Researcher: The surface this nanobody covers is mostly beta strand, with a few loop residues alongside, on a DUF6504 domain-containing protein from Arthrobacter.

The target is: MTAHQVDEIDPGSRPLNEEADIRFTARDEPLALRWRGSIWQVRGEPLRWSSSRSWWEPDPAGIMGQGSIMTMQYWRFRAQTGPASPILVFDICSDPRWEGWRLVRVTNLAVH

The starting nanobody is: QVQLVESGGGLVQAGGSLRLSCTASGYTGIIDLMAWYRQAPGKERELVAAILSDGGTGYADSVKGRFTISRDNTKNTVSLQMDSLKPEDTAVYYCNAEVYDDDDGIIYLFWGQGTQVTVSS

The predicted pose of the binder on its target:
């Protein structure tokens, strides 16, 4: 994927719910993601955050556990397929059902 | 023309506290994330803390338990309470905002001008 050929149809305009084919560094930080036929290399410092959900609230990924309140773990990182390619923002969420991460959002980034 | 205005920096003794504030104005869309970064002389800019629109927070390991990020959505103001300050926290602190424009589906990235924090021993 070149800088001018990023899939403009749906990156980040809607929630996603797909298995994240992601590699991590030895320090458990995102390193690279295979997505839509390309390898997206992480750039800059990834952000990790958590968010709470209760069992009575909508579960957008369908993966919230049983019981009362679940804490979801997320990474947000920036990645590109090459140095001159567009940078996208990727959000991944932990998924207890797959013992892995789910890709939940992809958004185009514009820097000013 | 989005503007981020930082305030609250200064000189403080080790073990002391400071509170930084950043107010965003002039944007269209939704502030998806506000964050603080810092840059010491000769070093790369690094993430310190972030708060997302859903209230989730993230912290660099070096500041966990000492710094607290909070957000007042009615004023689009993010604050960083910095306690138990150490000389290694000395840096220029920059406010950062990621603004999601739901018309085009793009995140726009904005930076403040920075505020100096100096922690003397």
């Amino acid at each position: 994927m070149t800088a001018h050929q990023v899939d403009e149809i749906d990156p980040g305009s809607r929630p996603l719910n797909e298995e994240a084919d992601i590699r991590f560094t030895a320090r458990d930080e995102p390193l690279a993601l295979r997505w839509r036929g390309s390898i997206w290399q992480v750039r800059g410092e990834p952000l990790r955050w958590s968010s709470s959900r209760s069992w009575w609230e909508p579960d957008p990924a369908g993966i919230m556990g049983q019981g009362s309140i679940m804490t979801m773990q997320y990474w947000r990182f920036r990645a590109q397929t090459g140095p001159a390619s567009p940078i996208l923002v990727f959000d991944i969420c932990s998924d207890p059902r797959w013992e892995g991460w789910r890709l939940v959002r992809v958004t185009n980034l514009a820097v000013h | 023309q989005v503007q981020l205005v930082e305030s609250g920096g200064g000189l403080v003794q080790a073990g002391g506290s400071l509170r930084l504030s950043c107010t965003a104005s002039g944007y269209t869309g939704i502030i998806d994330l506000m964050a603080w970064y810092r840059q010491a002389p000769g070093k790369e800019r690094e993430l310190v803390a972030a708060i997302l629109s859903d209230g989730g927070t993230g912290y660099a390991d070096s500041v966990k338990g000492r710094f607290t990020i909070s957000r007042d959505n009615t004023k689009n103001t993010v604050s960083l309470q910095m306690d138990s300050l150490k000389p290694e926290d000395t840096a220029v602190y920059y406010c950062n905002a990621e603004v999601y424009d739901d018309d085009d589906g793009i995140i726009y990235l904005f930076w403040g001008q920075g505020t100096q924090v100096t922690v003397s021993s």

Modeller: Every structure and binding effect here is computed, with nothing measured. Numbering is sequential along each chain, without an antibody scheme. Each mutant is built on and compared with the parent sequence, the best design so far.

Researcher: What does L52->W do in the binder's CDR2?

Modeller: The starting design has no reliable pose, so the leucine's contacts are unknown. The mutant underperforms in silico. It also lacks a dependable pose, leaving the result unexplained.

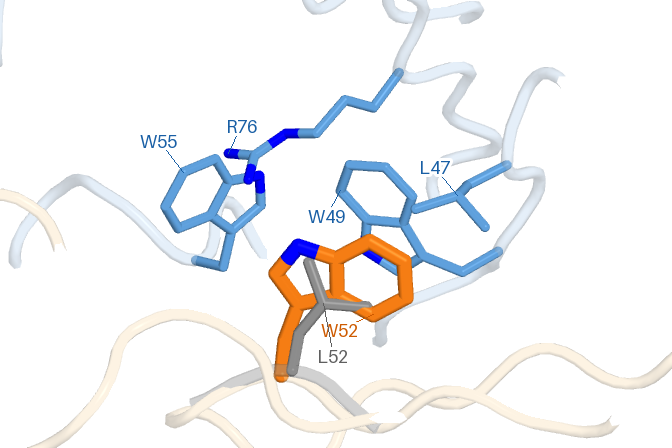
L52->W near target L47, W49 and R76, with the old side chain gray, the new one orange and target residues blue. Only one of the repeated predictions is pictured each time, with dashes for its possible hydrogen bonds; only those that persist from model to model count as bonds in the text.

Researcher: And I107->L, in CDR3?

Modeller: The isoleucine's contacts are likewise unknown. This replacement is predicted to improve binding greatly and enters the parent sequence. A pose emerges in which binder L107 rests against target V89 and forms backbone hydrogen bonds with target N108 and A110. Leucine branches farther from the backbone, which may let it fit while CDR3 pairs with that strand.

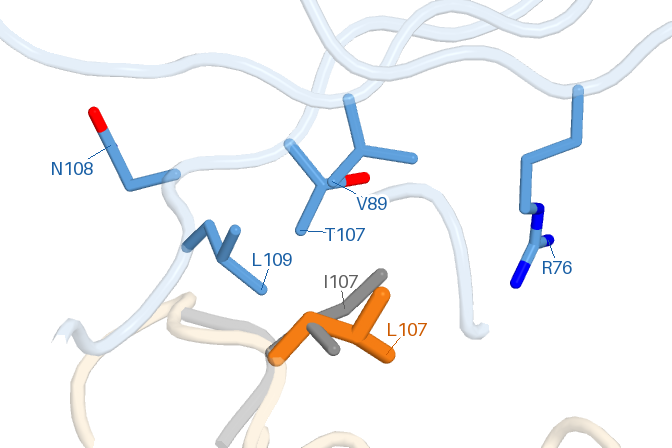
I107->L near target V89, N108 and L109.

Researcher: What about G56->K + L107->N?

Modeller: G56 in CDR2 grazes target W49, S50 and S51, while L107 sits against target V89. The mutant underperforms badly in silico, with no reliable pose. A polar amide may suit the valine poorly, or lysine may crowd CDR2.

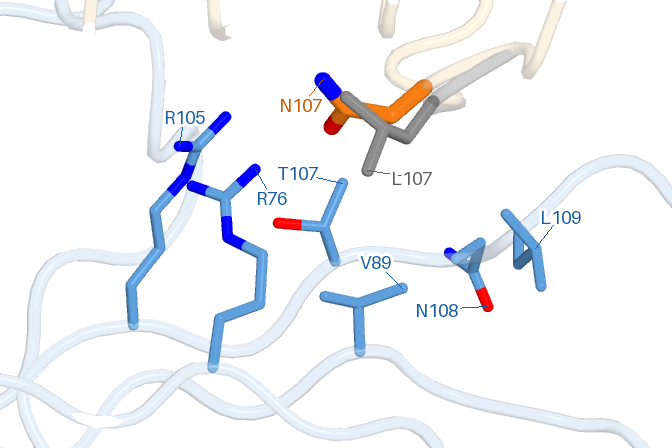
L107->N laid onto the parent's pose, near target V89 and N108.

Researcher: CDR3's Y108 lies against target A110. What does Y108->A do?

Modeller: It is predicted to impair binding severely. Alanine hardly reaches A110, the pose shifts, and binder I106 loses contact with target L109. A methyl group is probably too little to hold this stretch in place.

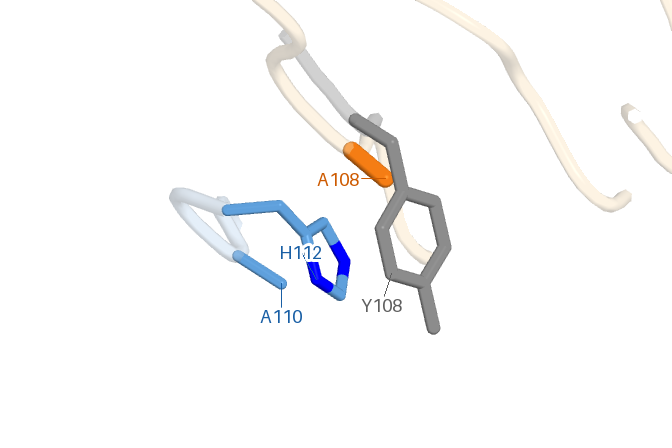
Y108->A near target A110 and H112.

Researcher: And L33->R + Y108->A?

Modeller: L33 in CDR1 contacts target L47, and Y108 contacts target A110. In silico the pair underperforms heavily and cannot be placed with confidence. Arginine might be repelled by target R76, but the alanine is already costly alone.

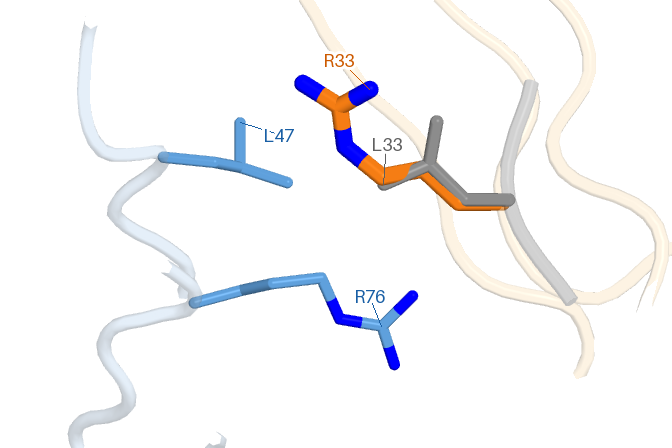
L33->R laid onto the parent's pose, near target L47 and R76.

Researcher: How does L33->W + T57->A fare?

Modeller: L33 meets target L47, while T57 in CDR2 pairs its backbone with that of target S50. The combination is predicted to impair binding greatly, and no clear pose remains. Alanine can make the same backbone bond, so tryptophan's bulk is a plausible cause, though neither replacement is isolated.

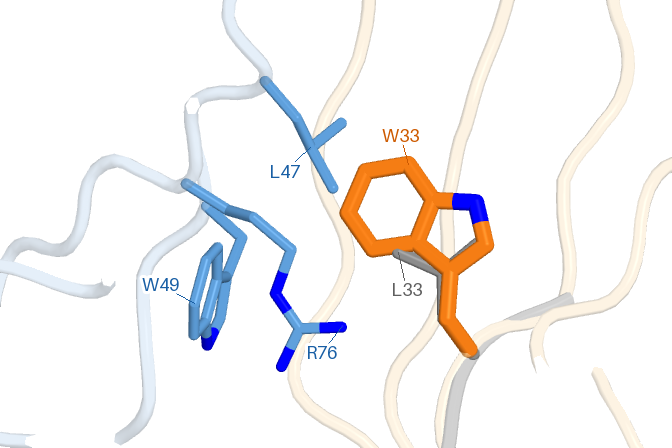
L33->W laid onto the parent's pose, near target L47, W49 and R76.

Researcher: What happens with L107->S + L109->F?

Modeller: These CDR3 leucines touch target V89 and target L109, respectively. The mutant underperforms by a wide margin in silico and has no trustworthy pose. Serine may give up nonpolar contact, and phenylalanine may be too large.

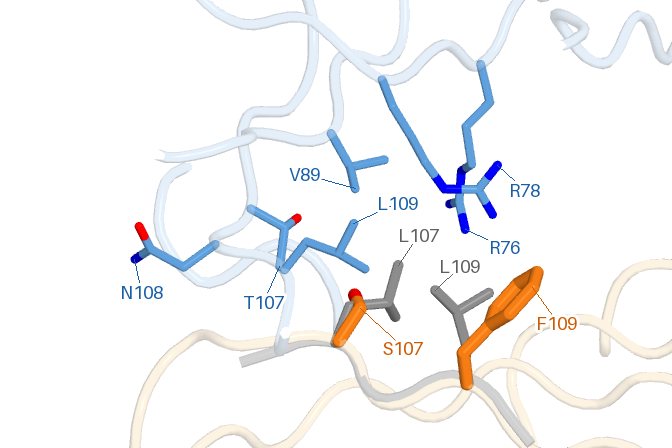
L107->S + L109->F laid onto the parent's pose, near target R78, V89 and L109.

Researcher: And L33->I, at the contact with target L47?

Modeller: That is predicted to impair binding sharply, leaving the pose uncertain. The two side chains are alike in size and hydrophobicity, so branching next to the backbone is the likely difficulty.

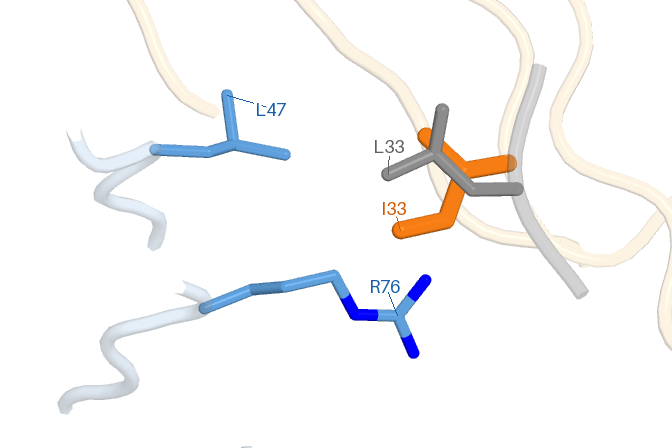
L33->I near target L47 and R76.

Researcher: Binder L52 leans on target W49. What does L52->G do?

Modeller: It underperforms in silico. Glycine keeps no consistent target contact, although binder L107 gains one with target L109. Leaving the tryptophan ring uncovered probably costs more than that gain returns.

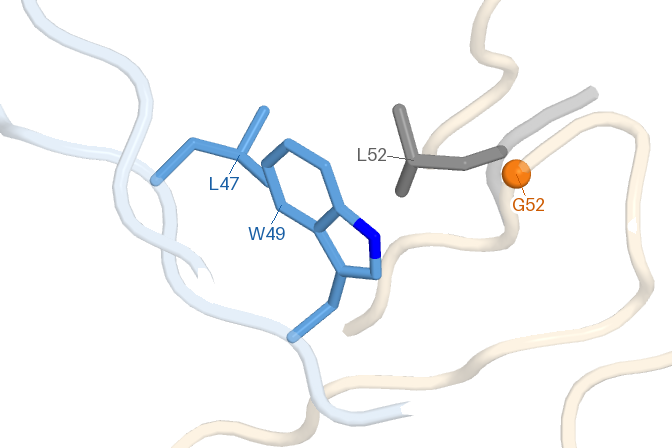
L52->G near target L47 and W49.

Researcher: What about G58->F + L107->V?

Modeller: G58 in CDR2 brushes target R48 and W49, and L107 contacts target V89. Together the replacements are predicted to impair binding greatly, with no dependable pose. The ring may lack room, or valine may fit poorly because it branches like the original isoleucine.

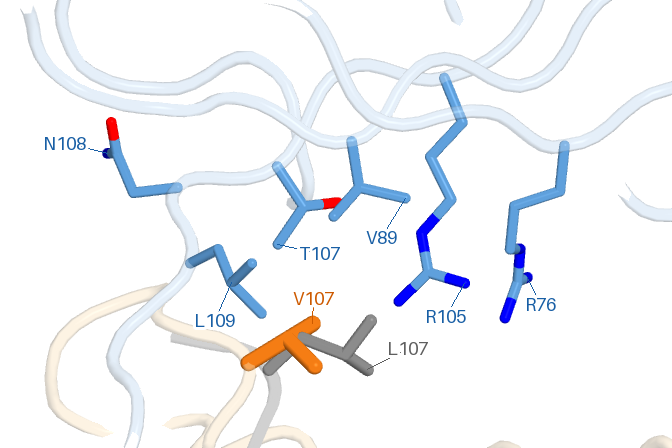
L107->V near target V89, T107 and L109.

Researcher: And G56->A, where the binder skims target W49, S50 and S51?

Modeller: In silico it underperforms severely, and the pose becomes unreliable. With only a methyl added, this suggests very tight space or a turn that needs glycine's backbone freedom.

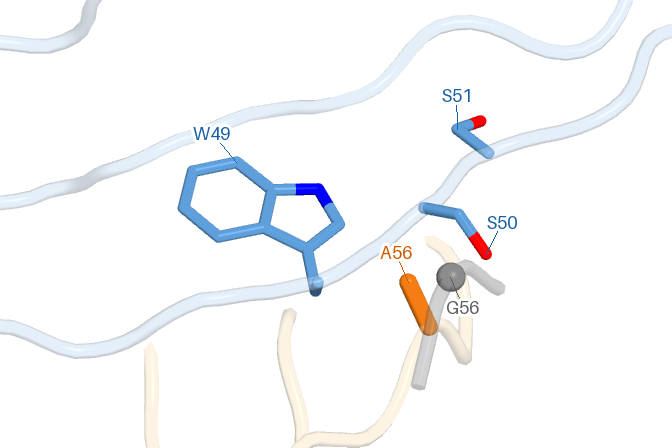
G56->A near target W49, S50 and S51.

Researcher: How does Y100->T compare?

Modeller: This CDR3 tyrosine lies against target P11 and T107. Its replacement is predicted to impair binding. Threonine hydrogen-bonds to target R105, binder G105 gains a backbone bond with target S13, and binder L107 reaches target T107, but binder L33 leaves target L47. The new contacts apparently fail to repay the lost packing.

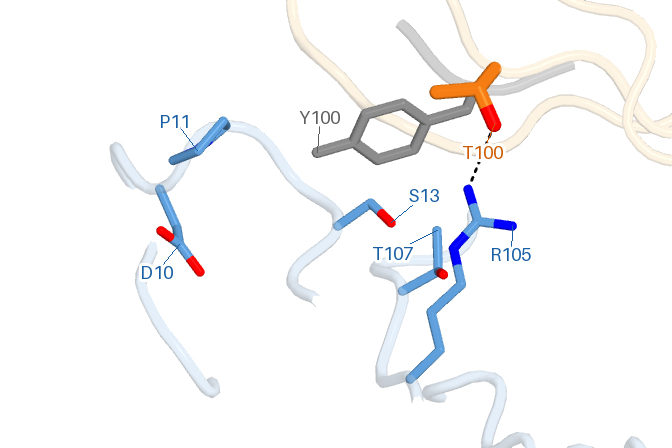
Y100->T near target P11, S13, R105 and T107.

Researcher: What of L107->T + Y108->E?

Modeller: The old side chains meet target V89 and A110, respectively. This mutant greatly underperforms in silico and has no settled pose. Polar, beta-branched threonine seems a poor substitute for leucine, but glutamate's share cannot be separated.

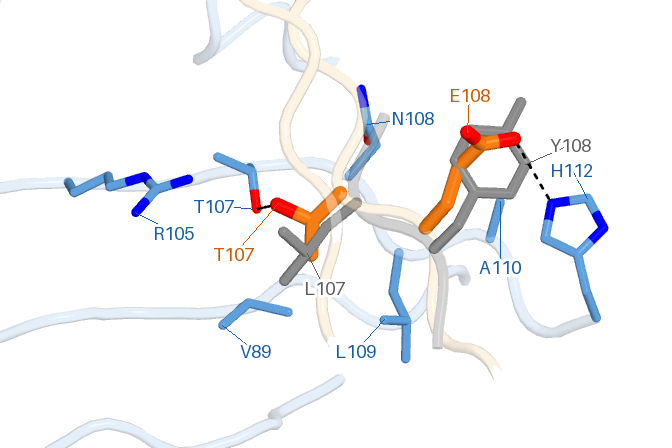
L107->T + Y108->E near target V89, A110 and H112.

Researcher: And L33->M, for the leucine touching target L47?

Modeller: It is predicted to leave binding about the same, so the parent sequence keeps leucine. Methionine makes only glancing contact with target L47 and R76. Its flexible, unbranched chain may adapt where isoleucine cannot.

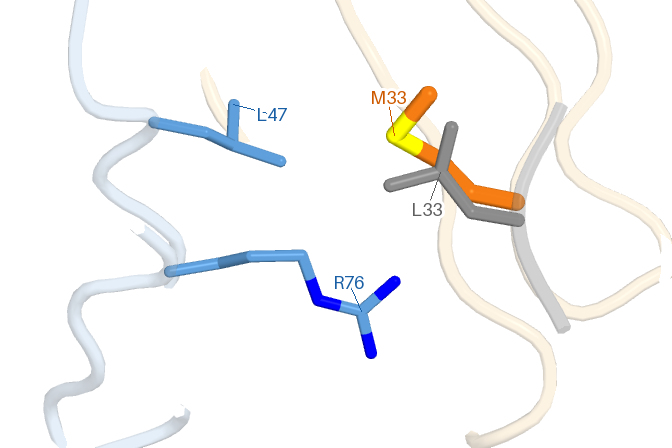
L33->M near target L47 and R76.

Researcher: E98 in CDR3 forms salt bridges with target R76 and R78. What does E98->D do?

Modeller: The mutant underperforms in silico. Aspartate keeps only the R76 bridge, although binder L109 gains a backbone bond with target A110 and binder F110 meets target H112. The shorter acid probably cannot span both arginines.

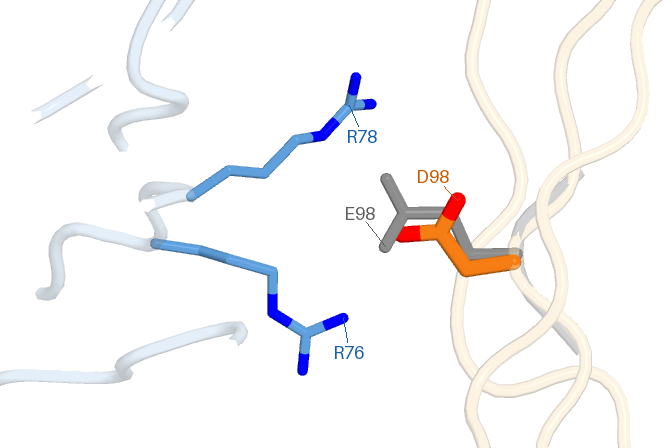
E98->D near target R76 and R78.

Researcher: What about I106->V + Y108->D?

Modeller: I106 in CDR3 contacts target N108, L109 and A110, and Y108 also touches that alanine. The pair outperforms the parent sequence in silico, and both replacements are carried forward. Valine retains target N108 and A110, while aspartate touches target A110 and H112 and hydrogen-bonds to the histidine. Binder L109 loses its contact with target L109. The new polar bond may outweigh the reduced packing, but neither replacement can take the credit alone.

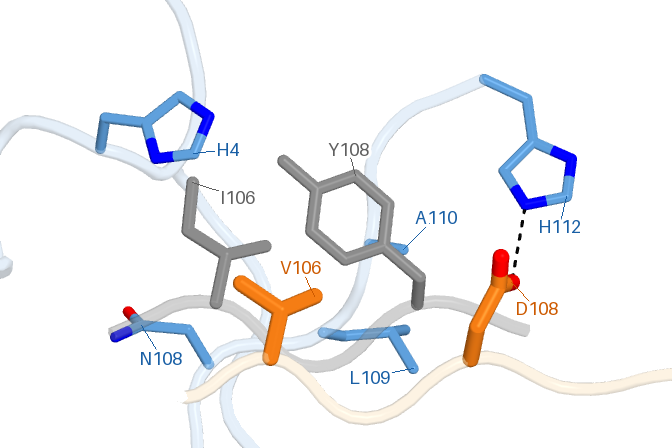
I106->V + Y108->D near target N108, L109, A110 and H112.

Researcher: And G105->N, where CDR3 only grazes target T107 and N108?

Modeller: It is predicted to improve binding and joins the parent sequence. Asparagine lies against target R14 and T107, and hydrogen-bonds to R14 and the backbone of target V106. Its own backbone bonds to target N108. Binder Y100 and D102 also gain hydrogen bonds to R14, with D102 adding a salt bridge, while binder V106 and D108 lose contact with target A110. The amide probably organizes a polar network tying CDR3 to both loop and strand.

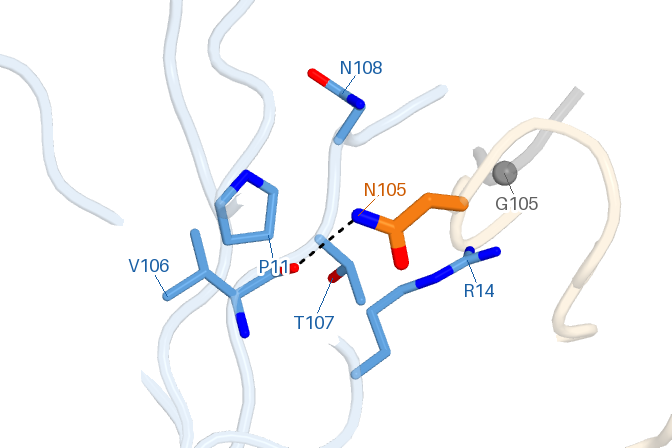
G105->N near target R14, V106, T107 and N108.

Researcher: How does G58->W + Y100->E fare?

Modeller: G58 lightly touches target R48 and W49. Y100 now bonds to target R14 and rests against target R105 and T107. The mutant underperforms heavily in silico, with no reliable pose. Tryptophan may crowd the strand, and glutamate lacks the ring's packing surface; either could be responsible.

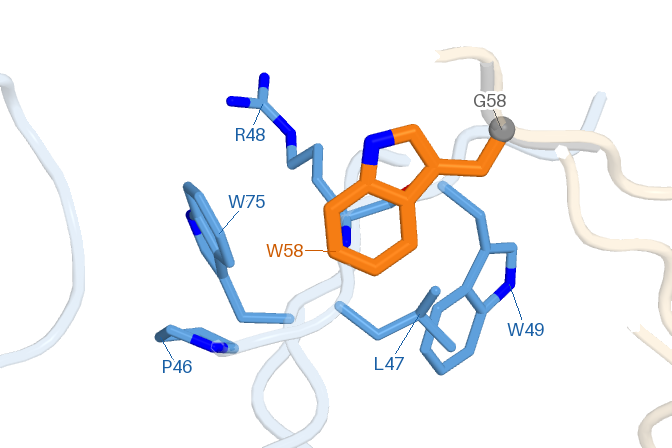
G58->W laid onto the parent's pose, near target L47, R48 and W49.

Researcher: And L52->Y + E98->D?

Modeller: L52 covers target W49, and E98 now bridges only to target R76. These replacements are predicted to impair binding greatly, and the binder cannot be confidently placed. Both may contribute, since a large aromatic at 52 and the shorter acid at 98 each underperform alone in earlier parent sequences.

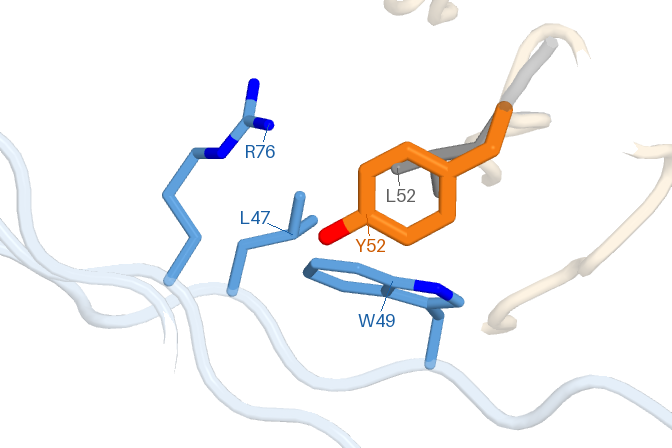
L52->Y laid onto the parent's pose, near target L47, W49 and R76.

Researcher: Which design is best overall?

Modeller: The one carrying G105->N + I106->V + I107->L + Y108->D. It far outperforms the start in silico, and its predicted interface is moderately confident.

Its sequence is: QVQLVESGGGLVQAGGSLRLSCTASGYTGIIDLMAWYRQAPGKERELVAAILSDGGTGYADSVKGRFTISRDNTKNTVSLQMDSLKPEDTAVYYCNAEVYDDDDNVLDLFWGQGTQVTVSS

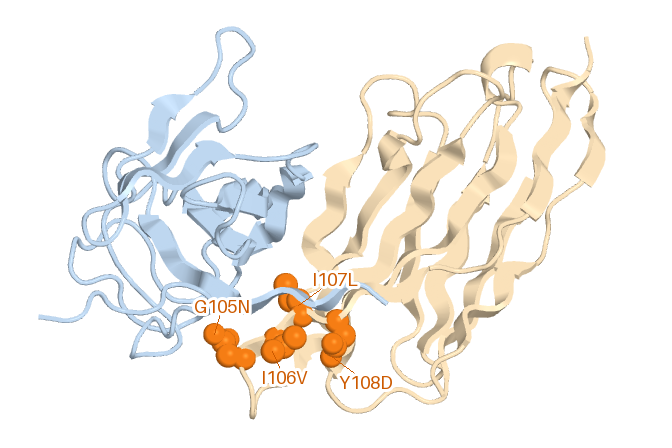
The whole final complex, with the target pale blue, the binder pale orange and side chains that differ from the start as orange spheres.

Researcher: What does this target want from a binder?

Modeller: The predictions favor a CDR3 that pairs with the target's backbone at N108, A110 and H112, through binder positions 105, 107 and 109. They favor leucine at 107 against target V89, and asparagine at 105, which joins binder Y100 and D102 around target R14. Valine at 106 and aspartate at 108 are favored as a pair, with the acid facing target H112. Elsewhere they prefer glutamate at 98 for target R76, leucine or methionine at 33 beside target L47, leucine at 52 on target W49, and glycine at 56.

They disfavor isoleucine at binder 33 or 107, glycine or tryptophan at 52, alanine at 56 or 108, a shorter acid at 98 and threonine in place of the ring at 100. Polar residues at 107 and bulky ones at 33 or 58 also look unfavorable, though that evidence comes only from combined replacements.